# Mutations of a nanobody directed at a bacterial four-helix bundle

The target is a bacterial four-helix bundle protein. The site considered here is mostly helical and mixes hydrophobic with charged side chains.

Target sequence: MKSESVKELESKRERNKGYHKLILWQKAREFLKLVYKYSEKFPKSEEYVLKSQLRRAAISVVFNIVEGYRRSTTKEFIRFLNISGASLTEVEACIEIATDLGYFTLADYRLLEERRVEIEIILFFFEKSLRKKL

The binder is a nanobody, whose starting sequence is: EVQLVESGGGVVQPGGSLRLSCAASGFSLSDRSLYWYRQAAGIERELIASIFFTGGADYVDSVKGRFTISRDNSENTMYLQMNSLRAEDTGLYYCAAGRPFIIDPDDDYWGQGTLVTVSS

In silico complex, binder last:
């Protein structure tokens, strides 16, 4: 039988990685991979402009889910999820601009936007479910 | 009594198609994340397809483009359409229903499995 302190340490480690079980995190992570893959075709002139901006916004979606998950209160978790939502809006603007400038085909745009909207919908309903617990 | 019951398994030739069904009783599928798992002989059960209640679906690489997960909330049933079947698709197929925002097999409802055999 494990001691109380060993059991406590194991529980703490599980909580620190529990965000891996979130469907929101899994979808956001896969979307980030797509953003990196598709933004590789941007011209070098965009390296520190649109490419950087798009990637930073997509990273922010994931990072704020993780940061919020580790907060001690549901209220704080929701606050970080709202930041993720704002970052999704920034991604929307970036992929529209990239398409307008000819860096993305219409097919590229449709795939990325479909995946972005899916995350936005999951965020909305997840936040709603969390607010029921306040 | 809560149940998930798979059906539609059988023997099929390579290149053929099957449609698996998973009917729920005692609870609603409508706000749940839904899954299909596959277990080949001597191998651990593998998640192969998932669908969130908003319609998003994910697949492992080995079934992408061949399998389609879907749900019919009015029938309280989910499906797996399997096309272009291969010998390596042979195995027991399990449906599972989980909490709407979490994937955790230990906390899911599970069916008993339906056997799919792909052979000449």
């Amino acid at each position: 039988m494990k001691s109380e302190s060993v059991k406590e340490l194991e529980s703490k480690r599980e909580r620190n990685k529990g965000y891996h079980k979130l469907i929101l995190w899994q979808k956001a992570r896969e979307f980030l991979k797509l953003v990196y893959k598709y933004s590789e075709k941007f011209p070098k002139s965009e390296e520190y402009v649109l490419k950087s901006q798009l990637r930073r916004a997509a990273i922010s979606v994931v990072f704020n889910i993780v940061e919020g998950y580790r907060r001690s209160t549901t209220k704080e978790f929701i606050r970080f999820l709202n930041i993720s939502g704002a970052s999704l809006t920034e991604v929307e603007a970036c992929i529209e601009i990239a398409t307008d400038l000819g860096y993305f085909t219409l097919a590229d745009y449709r795939l990325l936007e479909e995946r972005r909207v899916e995350i936005e919908i999951i965020l909305f309903f997840f936040e709603k479910s969390l607010r029921k617990k306040l | 009594e809560v149940q998930l019951v798979e059906s539609g398994g059988g023997v099929v030739q390579p290149g053929g198609s099957l449609r698996l069904s998973c009917a729920a009783s005692g609870f609603s599928l409508s706000d749940r994340s839904l899954y299909w798992y596959r277990q080949a002989a001597g191998i651990e059960r593998e998640l192969i397809a998932s669908i969130f209640f908003t319609g998003g679906a994910d697949y492992v690489d080995s079934v992408k483009g061949r399998f389609t997960i879907s749900r019919d909330n009015s029938e309280n049933t989910m499906y797996l359409q399997m096309n272009s079947l291969r010998a390596e698709d042979t195995g027991l197929y399990y449906c599972a229903a989980g909490r709407p925002f979490i994937i955790d097999p230990d906390d899911d409802y599970w069916g008993q499995g339906t056997l799919v055999t792909v052979s000449s």

The site spans two stretches of the target, Lys21 to Lys27 and Glu118 to Ser129. Numbering runs sequentially along each chain and follows no antibody scheme. All structures and outcomes below are computed predictions, and none has been measured. Each mutant is built from, and compared with, the best design so far, called the working design.

## Phe101 to Leu

The first mutation replaces Phe101, in the binder's CDR3 loop, with Leu. The starting design cannot be placed reliably on the target, so its contacts are unknown. Once the mutation is made, the predicted interaction is undermined. The mutant has no reliable pose either, leaving no contacts to explain the cost of removing the ring.

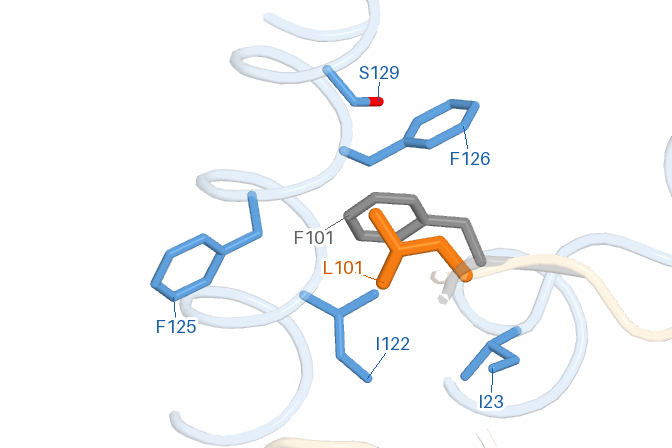
Phe101 to Leu, with the old side chain gray, the new one orange, and target Ile23, Ile122, Phe125, Phe126 and Ser129 blue. Here and below, any dashes link polar atoms that lie close in one sampled model; some don't hold up in repeat predictions, and the text doesn't count them.

## Ile102 to Leu and Asp104 to Ser

Two CDR3 residues of unknown contacts change together: Ile102 to Leu moves a side-chain branch, and Asp104 to Ser removes a charge. In this mutant, the modelled interaction is weakened. Its placement remains uncertain, and neither mutation can be singled out.

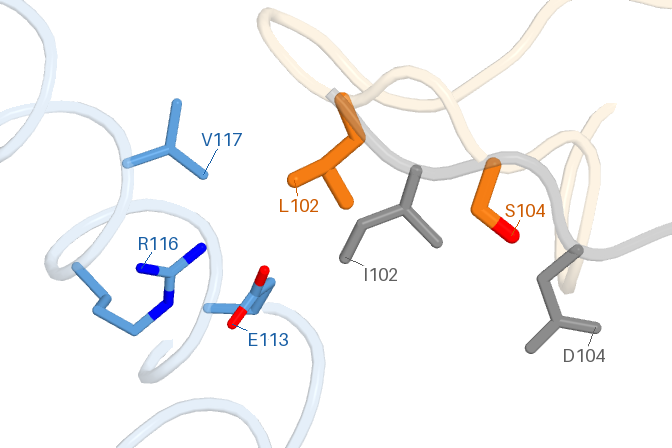
Ile102 to Leu and Asp104 to Ser, with the old binder laid onto the new pose near target Glu113, Arg116 and Val117.

## Gly56 to Glu and Asp104 to Leu

Gly56 to Glu adds an acid to CDR2, while Asp104 to Leu takes one from CDR3. Binding after these mutations is predicted to be reduced. Again, no dependable pose is available to suggest why.

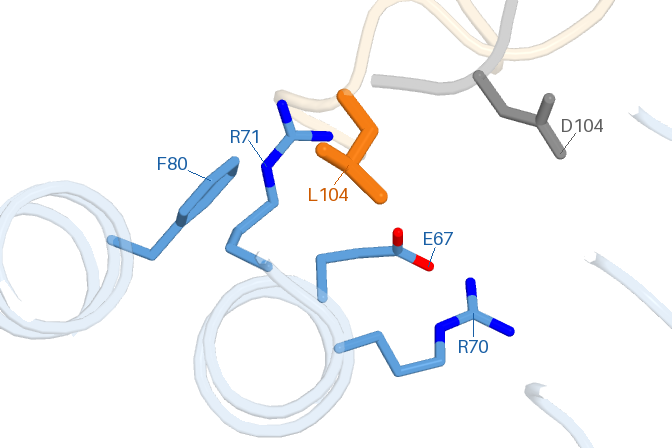
Asp104 to Leu, with the old binder laid onto the new pose near target Glu67, Arg70, Arg71 and Phe80.

## Phe52 to Gly and Asp104 to Leu

Asp104 to Leu is now paired with Phe52 to Gly, which strips an aromatic side chain from CDR2. Compared with the working design, this binder shows a loss of predicted affinity. Its contacts are unresolved, and the starting sequence stays in place.

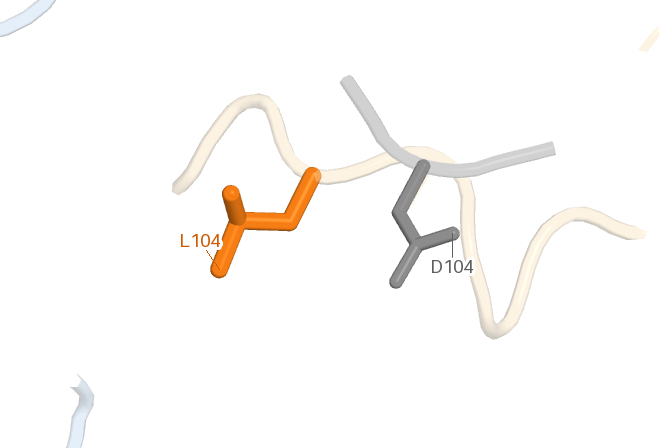
Asp104 to Leu, with the old binder laid onto the new pose and no target residue near enough to draw.

## Gly56 to Ser and Asp108 to Phe

Gly56 to Ser gives CDR2 a hydroxyl, and Asp108 to Phe trades a CDR3 acid for a ring. Neither old residue has a known partner. Incorporating both is expected to boost affinity, and the mutant becomes the working design.

A credible pose now appears, in which Ser56 hydrogen-bonds to target Glu118 and Phe108 makes no lasting contact with the target. A hydroxyl suits a neighbouring carboxylate, but Phe108 could act through loop shape, so the gain belongs to the pair.

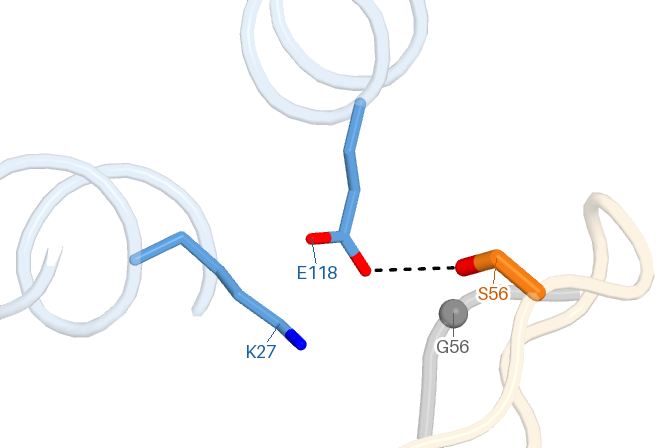
Gly56 to Ser, shown with target Lys27 and Glu118.

## Phe53 to Trp and Asp104 to Gln

Phe53 of CDR2, which rests against target Phe125, becomes Trp. Asp104, which lies along target Lys21 and forms a salt bridge with it, becomes Gln. Once these mutations are made, the predicted interaction is severely undermined, and the pose is no longer reliable. The larger ring may fit poorly, the neutral amide cannot keep the salt bridge, and either could be responsible.

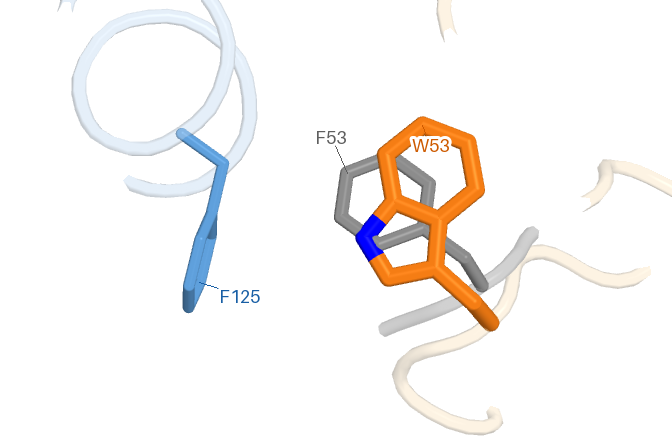
Phe53 to Trp beside target Phe125, with the mutant laid onto the earlier design's pose.

## Ser33 to Thr and Phe101 to Leu

Ser33 of CDR1, which only grazes target Ile23, becomes Thr, and Phe101 becomes Leu. In the working design, Phe101 shares a backbone hydrogen bond with target Ile23 and sits against Phe125, Phe126 and Ser129. In this mutant, the modelled interaction is greatly weakened and no clear pose remains. Leu101 has already fared worse alone, which casts suspicion on the lost ring without clearing Thr33.

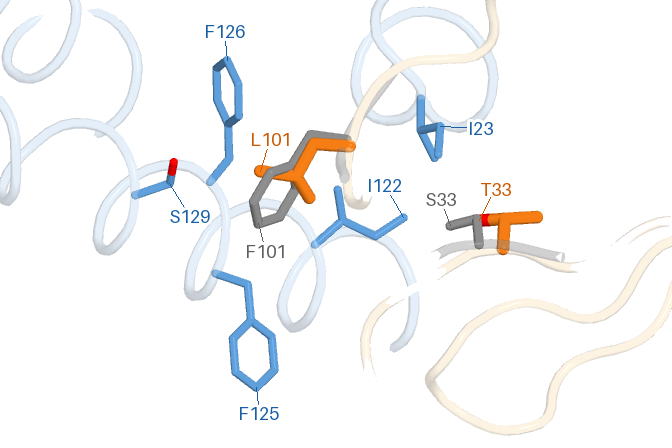
Phe101 to Leu and Ser33 to Thr, shown with target Ile23, Ile122, Phe125, Phe126 and Ser129.

## Asp31 to Gly

Asp31, a CDR1 residue with no persistent target contact, becomes Gly. Predicted binding after this mutation is improved, and Gly31 is carried forward. It makes no persistent contact either, so the contacts do not explain the gain. Added backbone freedom or removal of the charge might help indirectly.

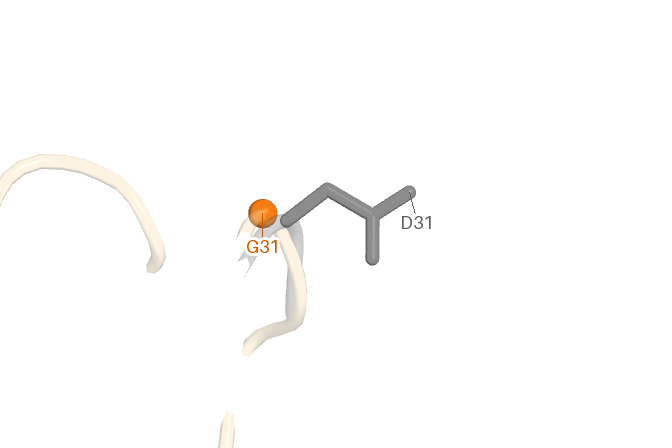
Asp31 to Gly, with no target residue close enough to draw.

## Phe52 to Val and Pro100 to Leu

Phe52, which leans on target Ile23 and Lys27, becomes Val, while Pro100 of CDR3, which brushes Ile23, becomes Leu. Compared with the working design, this binder shows a large loss of predicted affinity.

Both positions keep their partners, and binder Thr54 even gains a hydrogen bond to target Glu118 and packing against Glu118 and Ile122. The contacts therefore do not account for the loss. Valine may cover less surface, or CDR3 may need the rigidity of proline.

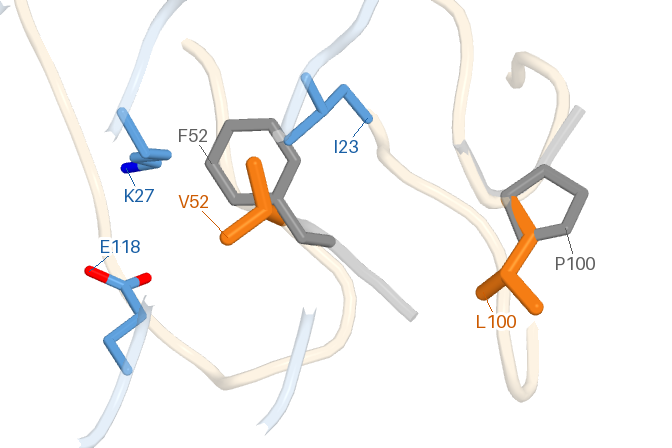
Phe52 to Val and Pro100 to Leu, shown with target Ile23, Lys27 and Glu118.

## Phe101 to Glu

Phe101 to Glu puts an acid where the ring meets target Phe125, Phe126 and Ser129. Incorporating it is expected to reduce affinity. Glu101 keeps the backbone bond to Ile23 and the contact with Phe126 but loses Phe125 and Ser129, while binder Thr54 again picks up target Glu118 and Ile122. A carboxylate probably suits this aromatic patch poorly, and the result with Leu suggests that hydrophobicity alone is also insufficient.

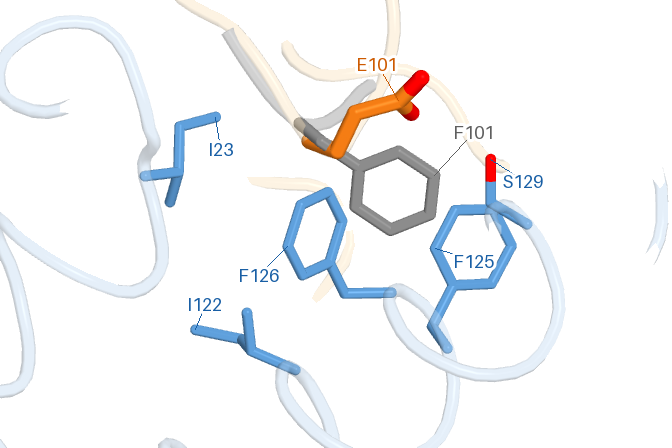
Phe101 to Glu, shown with target Ile23, Ile122, Phe125, Phe126 and Ser129.

## Ser56 to Gly and Phe101 to Ile

Ser56, hydrogen-bonded to target Glu118, reverts to Gly, and Phe101, on the aromatic patch, becomes Ile. Once both mutations are made, the predicted interaction is sharply undermined, and the binder cannot be placed with confidence. Removing the hydroxyl and the ring may loosen both loops at once, although their shares cannot be separated.

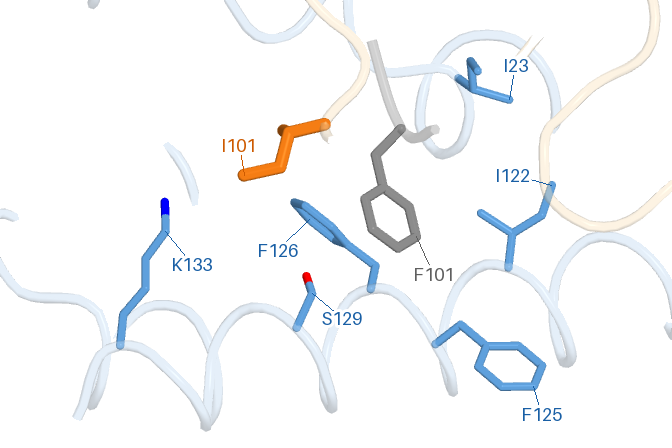
Phe101 to Ile, with the mutant laid onto the earlier pose near target Ile23, Ile122, Phe125, Phe126, Ser129 and Lys133.

## Phe53 to Asn and Asp58 to Tyr

Within CDR2, Phe53, now touching target Ile122 and Phe125, becomes Asn, and Asp58, salt-bridged to target Lys27, becomes Tyr. In this mutant, the modelled interaction is greatly weakened, with no trustworthy pose. The likely cost is lost hydrophobic packing, a lost charge pair, or both.

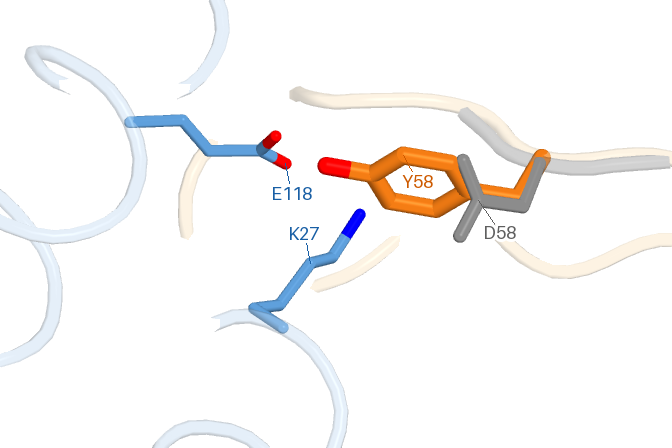
Asp58 to Tyr, with the mutant laid onto the earlier pose near target Lys27 and Glu118.

## Phe52 to Val and Asp58 to Tyr

Phe52 to Val and Asp58 to Tyr alter both the ring lying on target Ile23 and Lys27 and the acid paired with that lysine. Computed binding after these mutations is much reduced, and the placement becomes uncertain. Lysine has a nonpolar stem and a charged tip, which the original pair plausibly complements better.

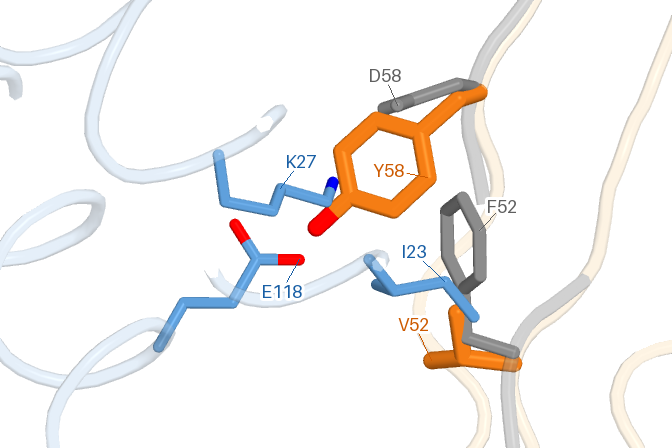
Asp58 to Tyr and Phe52 to Val, with the mutant laid onto the earlier pose near target Ile23, Lys27 and Glu118.

## Arg99 to Ser and Ile102 to Phe

In CDR3, Arg99, which has no stable partner on the target, becomes Ser, and Ile102, which touches target Lys21, becomes Phe. Compared with the working design, this binder shows a gain in predicted affinity, and both mutations are kept.

Phe102 retains Lys21 and also reaches the target's loop residue Leu22 and helical Phe126. Ser99 lightly touches target Ile23, and Thr54 gains a hydrogen bond to target Glu118. The ring may help by bridging both stretches of the site, but its effect is not isolated from removal of the arginine.

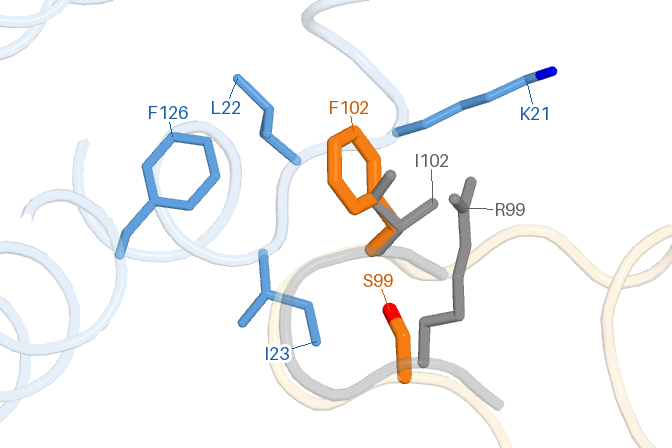
Ile102 to Phe and Arg99 to Ser, shown with target Lys21, Leu22, Ile23 and Phe126.

## Phe53 to Glu

Phe53, seated against target Ile122 and Phe125, becomes Glu. Incorporating this mutation is expected to reduce affinity greatly. Glu53 holds no consistent contact, and binder Phe102 also loses target Phe126. A charge appears ill suited to this hydrophobic surface, and the disturbance seems to spread to CDR3.

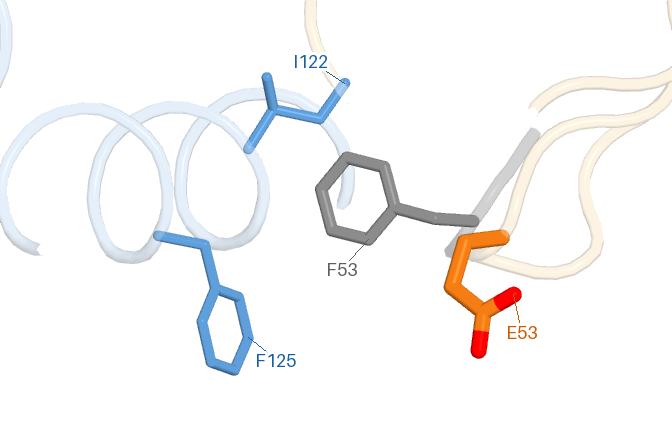
Phe53 to Glu, shown with target Ile122 and Phe125.

## The combined mutations

The best design of the series carries Asp31 to Gly, Gly56 to Ser, Arg99 to Ser, Ile102 to Phe and Asp108 to Phe. Its predicted binding is far better than that of the start, and its interface is modelled with confidence.

Final sequence: EVQLVESGGGVVQPGGSLRLSCAASGFSLSGRSLYWYRQAAGIERELIASIFFTGSADYVDSVKGRFTISRDNSENTMYLQMNSLRAEDTGLYYCAAGSPFFIDPDDFYWGQGTLVTVSS

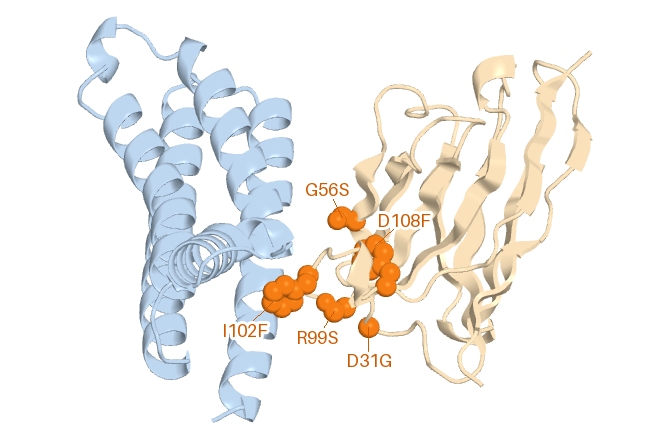
The final complex, with the target pale blue, the binder pale orange and the side chains that differ from the start as orange spheres.

## What this target wants from a binder

The predictions favor an interface carried by CDR2 and CDR3, with phenylalanines covering the target's nonpolar surface. Binder Phe52 meets target Ile23 and Lys27, Phe53 meets Ile122 and Phe125, Phe101 meets Phe125, Phe126 and Ser129, and Phe102 meets Lys21, Leu22 and Phe126. The evidence is firmest at positions 53 and 101, where single substitutions fare worse.

Around these rings, they favor hydroxyls at binder positions 54 and 56 for target Glu118, with Ser56 also bonding to Lys27, and acids at 58 and 104 for target Lys27 and Lys21, respectively. The backbones of binder Phe101 and Ile103 pair with those of target Ile23 and Lys21.

The predictions argue against acids at binder positions 53 or 101, and against an aliphatic residue at 101. Shrinking Phe52 or removing the charge of Asp58 or Asp104 also looks unfavorable, although that advice rests only on paired mutations.